Student: Which surface does this nanobody cover on its target, a PqqD family protein from an Elusimicrobiota bacterium?

The target: MIYNQGMGYKPKKGLAHREIDGSVYIVDAAGSRLHRLNGTGSFIWKNLASGKTPGSIAAALRKEFEVSGEEASADTEDFIRELEKAGLVEEK

The starting nanobody: EVQLVESGGGLVQAGGSLRLFCAASGFLFGLYSMAWLRQAPGKRREWVALIDIFGNTEYADSVKDRFTISRDNAKNTVSLQMNSLKPEDTAIYFCARPSASGRFLWGQGTQVTVSS

Modelled complex:
């Protein structure tokens, strides 16, 4: 299975999110839920919110967290899928 | 080099407690939900507990209120605290990383035996 790493994702419209002490918090209005992302997840979220592609995010993760390029890409794709399942991001 | 390694299993009397540990390496641990599964002799592998990327937890009905899953993202570990153990909890316990691609990663497992 080959994923298109050039596809864009962005925070879903209508979510409130902010960084507090290095962690991103997301208020999901539809579910009346508060989500807290850990440091690595917060890094990805901030890059998605600034318009970065999954491919460029994976490249940045290689520098930041000392992981292989292949694993960084797979981990990034898996995480974005989890955010999508949670209703926090959407394709664009 | 992607691995999950379970530890902490053993023999314990009914009513006792045991804590299992799982060490993860080779992937960005903090980006994944993590789970414990178990397989009793002659039975299918069954879900026990899950902790998601936000820290929310879910439990199988059979272990709810007795087992607690937790994670330490700084140490790349997930734990399962098992209290009030029963003979029916006897099983091999597996740490698992669910995958968005549909493939589980799991370790070799650790044996838990609860005697009457």
């Amino acid at each position: 299975m080959i994923y298109n790493q050039g596809m864009g994702y962005k925070p879903k419209k209508g979510l409130a999110h902010r960084e507090i002490d290095g962690s991103v918090y997301i208020v999901d209005a539809a579910g009346s839920r508060l989500h807290r992302l850990n440091g690595t997840g917060s890094f990805i979220w901030k890059n998605l919110a600034s318009g970065k592609t999954p491919g460029s995010i994976a490249a940045a993760l290689r520098k930041e967290f000392e992981v292989s390029g292949e694993e960084a890409s797979a981990d990034t794709e898996d995480f974005i899928r989890e955010l999508e399942k949670a209703g926090l991001v959407e394709e664009k | 080099e992607v691995q999950l390694v379970e530890s902490g299993g053993g023999l314990v009397q009914a009513g006792g407690s045991l804590r299992l540990f799982c060490a993860a390496s080779g992937f960005l641990f903090g980006l994944y939900s993590m789970a414990w599964l178990r397989q009793a002799p002659g039975k299918r592998r069954e879900w026990v507990a899950l902790i998601d990327i936000f820290g929310n937890t879910e439990y199988a009905d059979s272990v709810k209120d007795r087992f607690t899953i937790s994670r330490d993202n700084a140490k790349n570990t997930v734990s399962l605290q098992m209290n009030s153990l029963k003979p029916e909890d006897t099983a091999i316990y597996f740490c698992a990383r669910p995958s968005a691609s549909g493939r589980f990663l799991w370790g070799q497992g650790t044996q838990v035996t609860v005697s009457s």

Tutor: A mostly helical face, with hydrophobic patches beside acidic residues and a strand at one edge. All structures and binding effects here are computed, not measured. Numbering runs sequentially along each chain, without an antibody scheme.

Student: The first trial is L28G in the binder's CDR1. The leucine rests against target L61, F65, V67 and D75, and its backbone hydrogen-bonds to D75.

Tutor: That is predicted to weaken binding greatly, leaving no reliable pose. Glycine probably leaves the hydrophobic patch uncovered and loosens the loop.

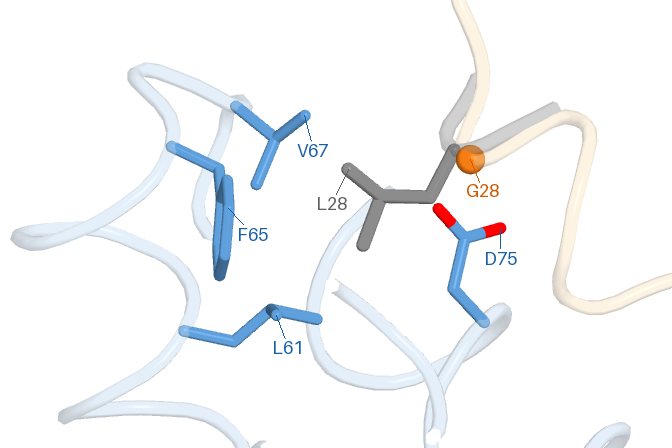
L28G near target L61, F65, V67 and D75, with the old side chain gray, the new one orange and target residues blue. Each close-up shows one of several predicted models, with close polar atoms joined by dashes; the text counts only contacts that most of the models share.

Student: What about L31Y, also in CDR1? This leucine touches target T40, I44, D75 and F79.

Tutor: It scores far below the start, and the model cannot place the binder confidently. Tyrosine may be too bulky for the space.

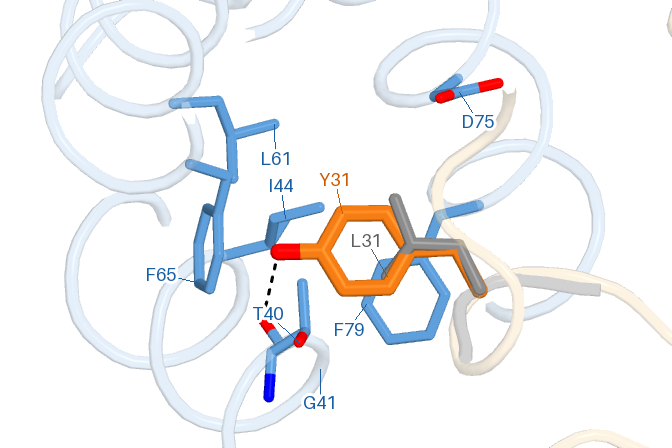
L31Y with target T40, I44, D75 and F79.

Student: In CDR2, F54 lies against target H35, L37, A86 and L88. How does F54D fare?

Tutor: It is expected to hurt, and the pose becomes uncertain. A short, charged side chain likely suits this largely nonpolar patch poorly.

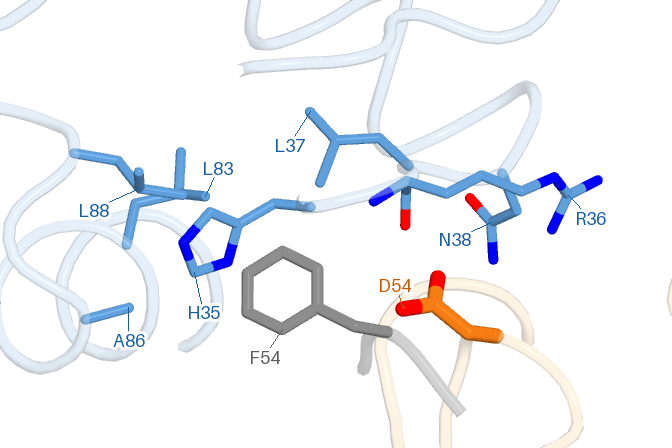
F54D with target H35, L37, A86 and L88.

Student: S99 in CDR3 only grazes target D78. And S99K?

Tutor: The calculation strongly disfavors it and finds no dependable pose. Lysine might seem a natural partner for aspartate, and that faint original contact doesn't explain the loss.

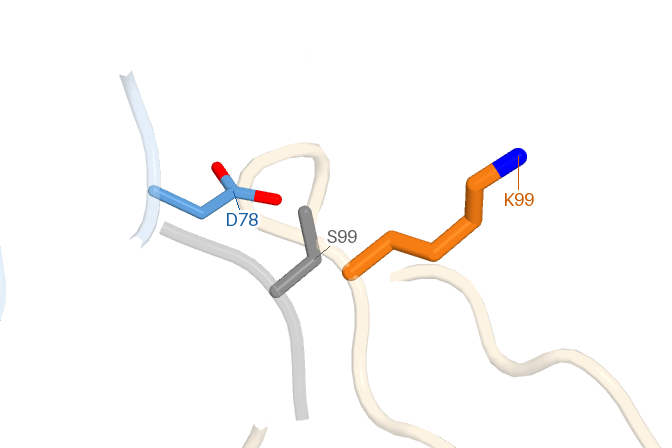
S99K beside target D78.

Student: R97, also in CDR3, forms a salt bridge with target E71. What does R97G do?

Tutor: It is predicted to diminish binding sharply, with no settled pose. Glycine cannot pair with the acid and may leave CDR3 less supported.

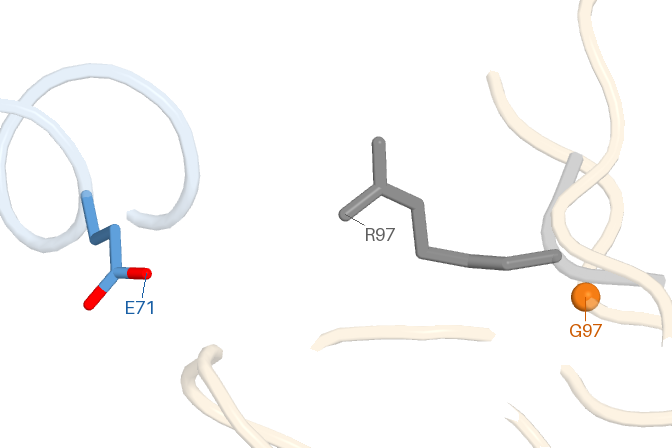
R97G beside target E71.

Student: Suppose L31G replaces the leucine that meets target T40, I44, D75 and F79.

Tutor: That scores far below the start, without a trustworthy pose. Since both tyrosine and glycine fare badly, the site probably needs a medium-sized hydrophobic group.

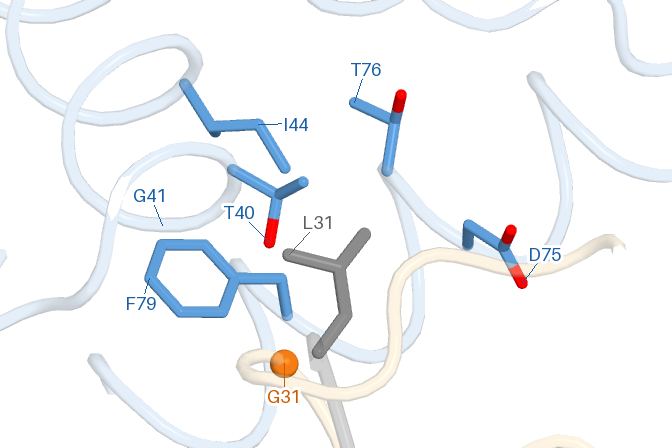
L31G with target T40, I44, D75 and F79.

Student: Y32 in CDR1 lies against target D75 and D78 and hydrogen-bonds to both. What of Y32I?

Tutor: It is expected to hurt badly, and no clear pose emerges. Isoleucine lacks the ring and hydroxyl that seem to suit these aspartates.

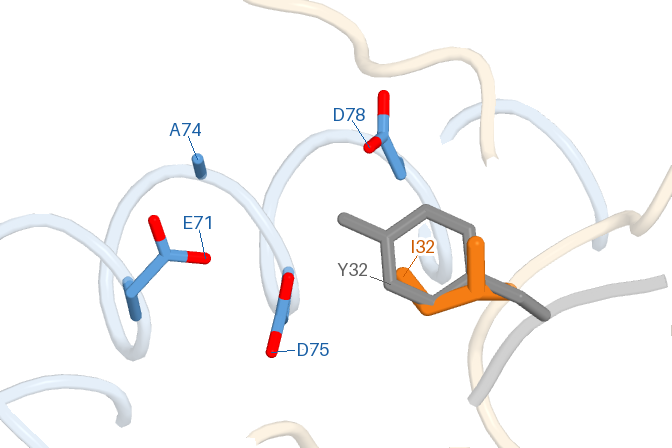
Y32I with target D75 and D78.

Student: How about L28K, where leucine covers target L61, F65, V67 and D75?

Tutor: It is strongly disfavored by the calculation, and the placement is unreliable. Even with D75 nearby, burying a charge among hydrophobic residues is probably costly.

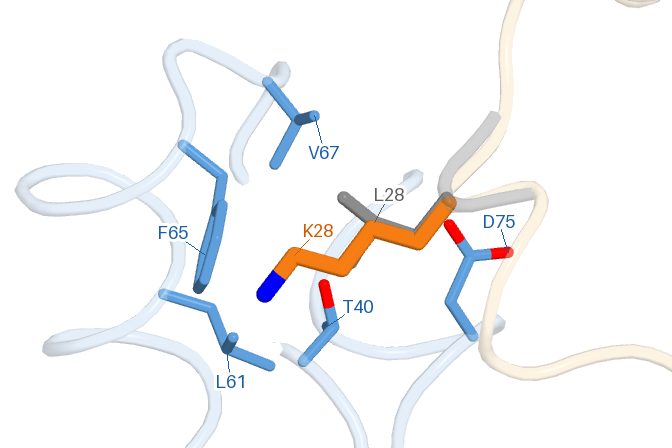
L28K laid onto the earlier design's pose, near target L61, F65, V67 and D75.

Student: S33 in CDR1 just brushes target E82. What happens with S33A?

Tutor: It scores about level with the start, which remains the working design. Alanine also just brushes E82. Binder I53, A100 and S101 gain contacts with target E82, D78 and A74 respectively, while binder F27 loses E71 and L28 loses D75. These shifts may cancel out.

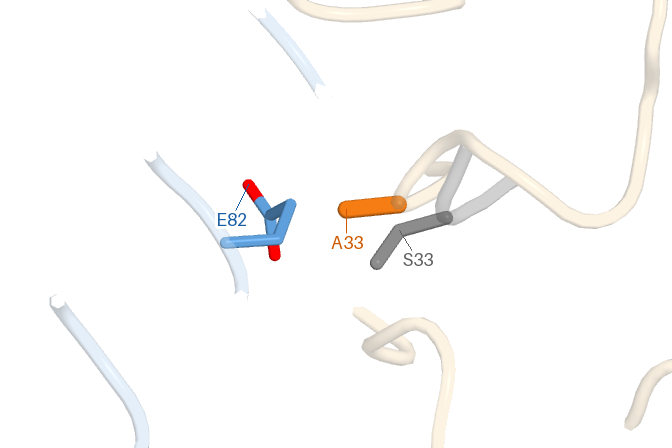
S33A beside target E82.

Student: The next trial pairs I53V in CDR2 with A100L in CDR3. The isoleucine touches target F79, and the alanine hardly reaches target R81.

Tutor: Together they are predicted to strengthen binding, and both enter the working design. V53 keeps the F79 contact, while L100 lies against target R81, E82 and K85. The carbon stretches of those charged side chains plausibly give leucine a surface to cover, but neither swap is tried alone, so the credit can't be assigned.

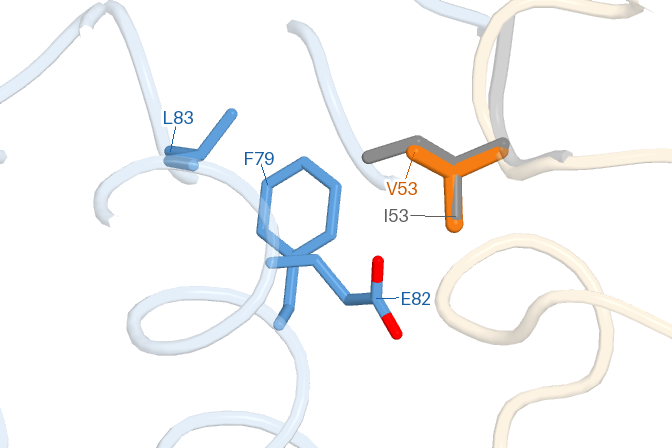
I53V with target F79, E82 and L83.

Student: What about Y32G with S33F? The tyrosine bonds to target D75 and D78, and the serine skims E82.

Tutor: The pair scores far below the working design and yields no convincing pose. Losing the tyrosine's bonds, crowding from phenylalanine, or both could be responsible.

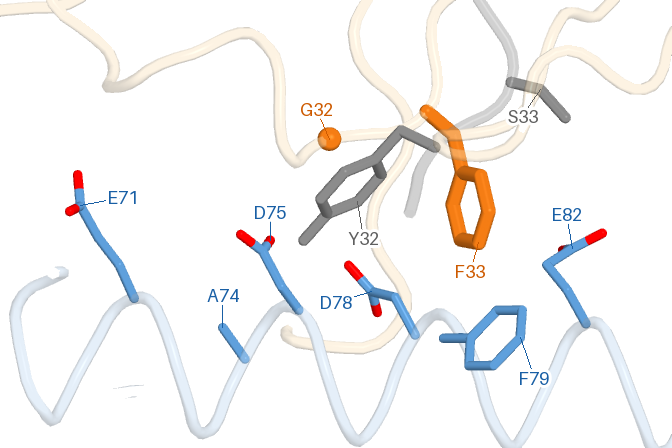
Y32G and S33F with target D75, D78 and E82.

Student: And S33N, at that serine that scarcely meets target E82?

Tutor: This swap is predicted to boost binding and is carried forward. N33 hydrogen-bonds to E82. Its amide probably reaches a partner that serine and alanine are too short to engage.

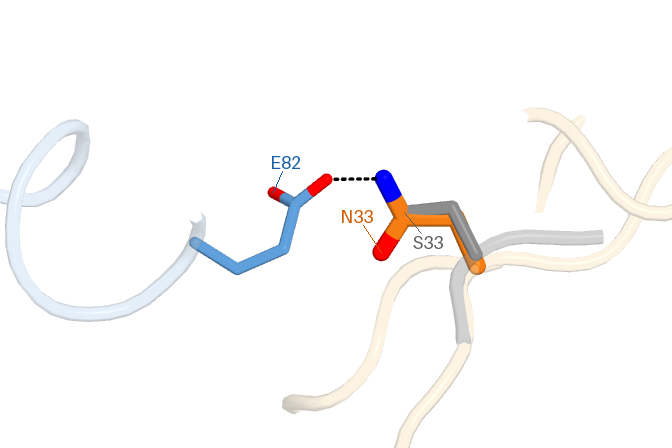
S33N beside target E82.

Student: F27 in CDR1 leans on target E71. How does F27I compare?

Tutor: It is predicted to weaken binding substantially. I27 holds no consistent target contact. Binder L28 gains target T40 but loses its backbone bond to D75, while binder V2 loses E71 and L100 loses K85. The ring may help position the loop and its neighbors.

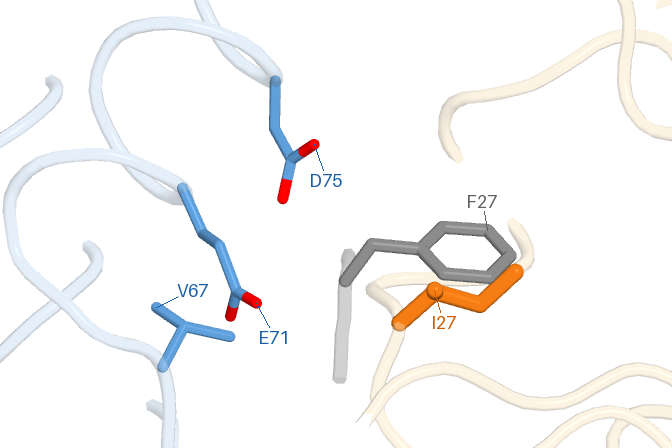
F27I with target V67, E71 and D75.

Student: Now L28I. In the working design, this leucine touches target L61, F65, V67, A72 and D75, with the backbone bond to D75.

Tutor: The calculation favors it, so it joins the working design. I28 retains all those contacts, and binder V2 loses target E71, so the contacts don't explain the gain. Unlike glycine or lysine, isoleucine preserves the hydrophobic bulk, and its branching may fit better.

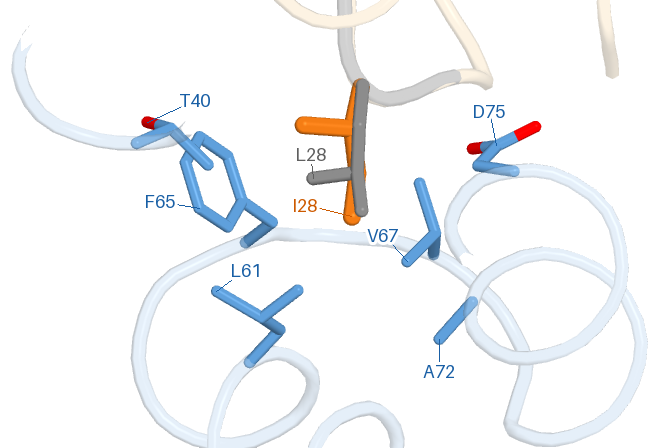
L28I with target L61, F65, V67, A72 and D75.

Student: What does Y32W do, given tyrosine's packing and hydrogen bonds with target D75 and D78?

Tutor: It is expected to hurt considerably. W32 touches both aspartates but bonds only to D75. Binder S101 gains a backbone bond to D78, while binder R103 loses its salt bridge with D75. Taken with Y32I, this suggests that tyrosine's shape and hydroxyl both matter.

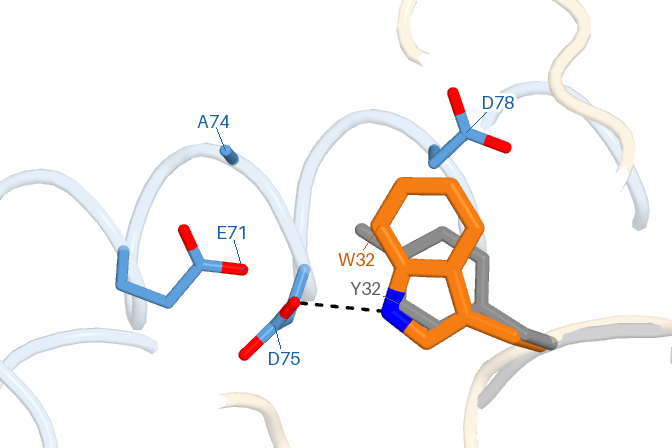
Y32W with target D75 and D78.

Student: F54 now contacts target H35, L37, L83, A86 and L88. And F54H?

Tutor: It scores far below the working design, with the pose in doubt. Histidine keeps a ring but, like aspartate, is probably too polar here.

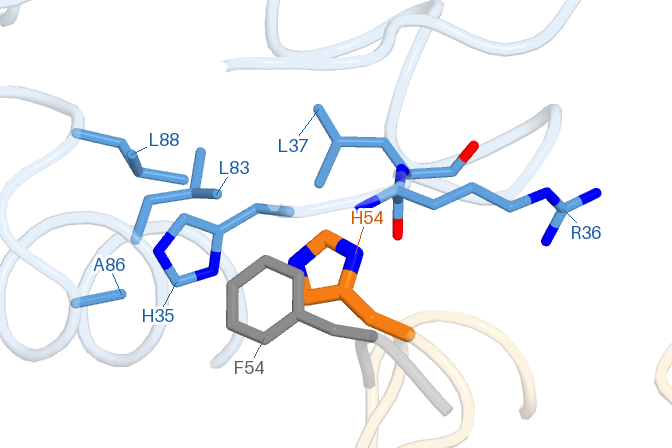
F54H laid onto the earlier design's pose, near target H35, L37, L83, A86 and L88.

Student: Consider G30H with L31Y in CDR1. The glycine's backbone hydrogen-bonds to target N38, and the leucine meets T40, I44, D75 and F79.

Tutor: The combination is predicted to diminish binding severely and gives no credible pose. L31Y alone was strongly disfavored in the starting design, so the histidine's own effect is unknown.

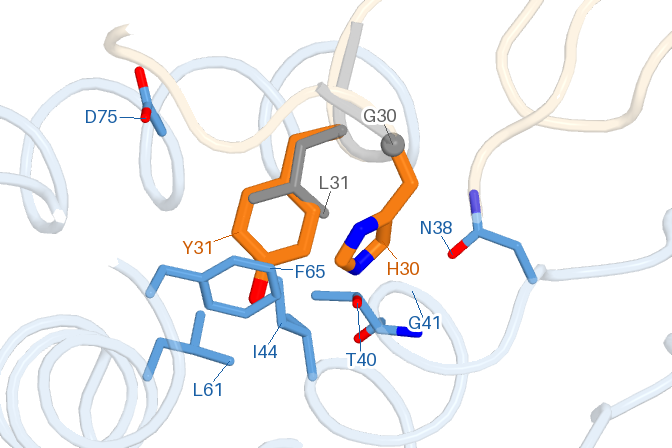
G30H and L31Y laid onto the earlier design's pose, near target N38, T40, I44 and D75.

Student: Which design comes out best overall?

Tutor: The one carrying L28I, S33N, I53V and A100L. It scores far above the start, and its interface is predicted with confidence.

Its sequence: EVQLVESGGGLVQAGGSLRLFCAASGFIFGLYNMAWLRQAPGKRREWVALIDVFGNTEYADSVKDRFTISRDNAKNTVSLQMNSLKPEDTAIYFCARPSLSGRFLWGQGTQVTVSS

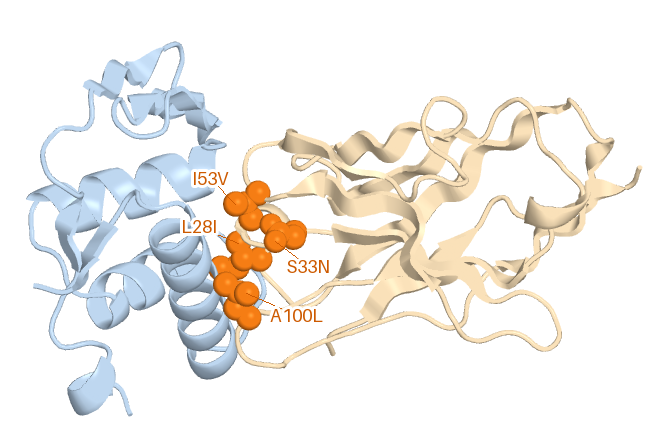
The final complex, with the target pale blue, the binder pale orange and side chains that differ from the start as orange spheres.

Student: So what does this target want from a binder?

Tutor: The predictions favor well-fitted hydrophobic groups: isoleucine at binder position 28 against target L61, F65 and V67, leucine at 31 against I44 and F79, and phenylalanine at 54 against L37, L83 and L88. Binder V53 on F79 and L100 along R81, E82 and K85 are favored as a pair.

Beside these, the target's acids appear to want precisely placed partners: binder Y32 for D75 and D78, N33 for E82, and F27 resting on E71. In the final model, binder S99 and S101 also hydrogen-bond to D78, R103 forms salt bridges with E71, D75 and D78, and G30's backbone bonds to N38. R97 is worth keeping, although its starting salt bridge no longer appears.

The calculations argue against glycine at binder positions 28, 31 and 97, charged or polar groups at 28 and 54, tyrosine at 31, isoleucine at 27 or 32, and tryptophan at 32. They also disfavor lysine at 99, so a nearby acid is not reason enough to add a positive charge.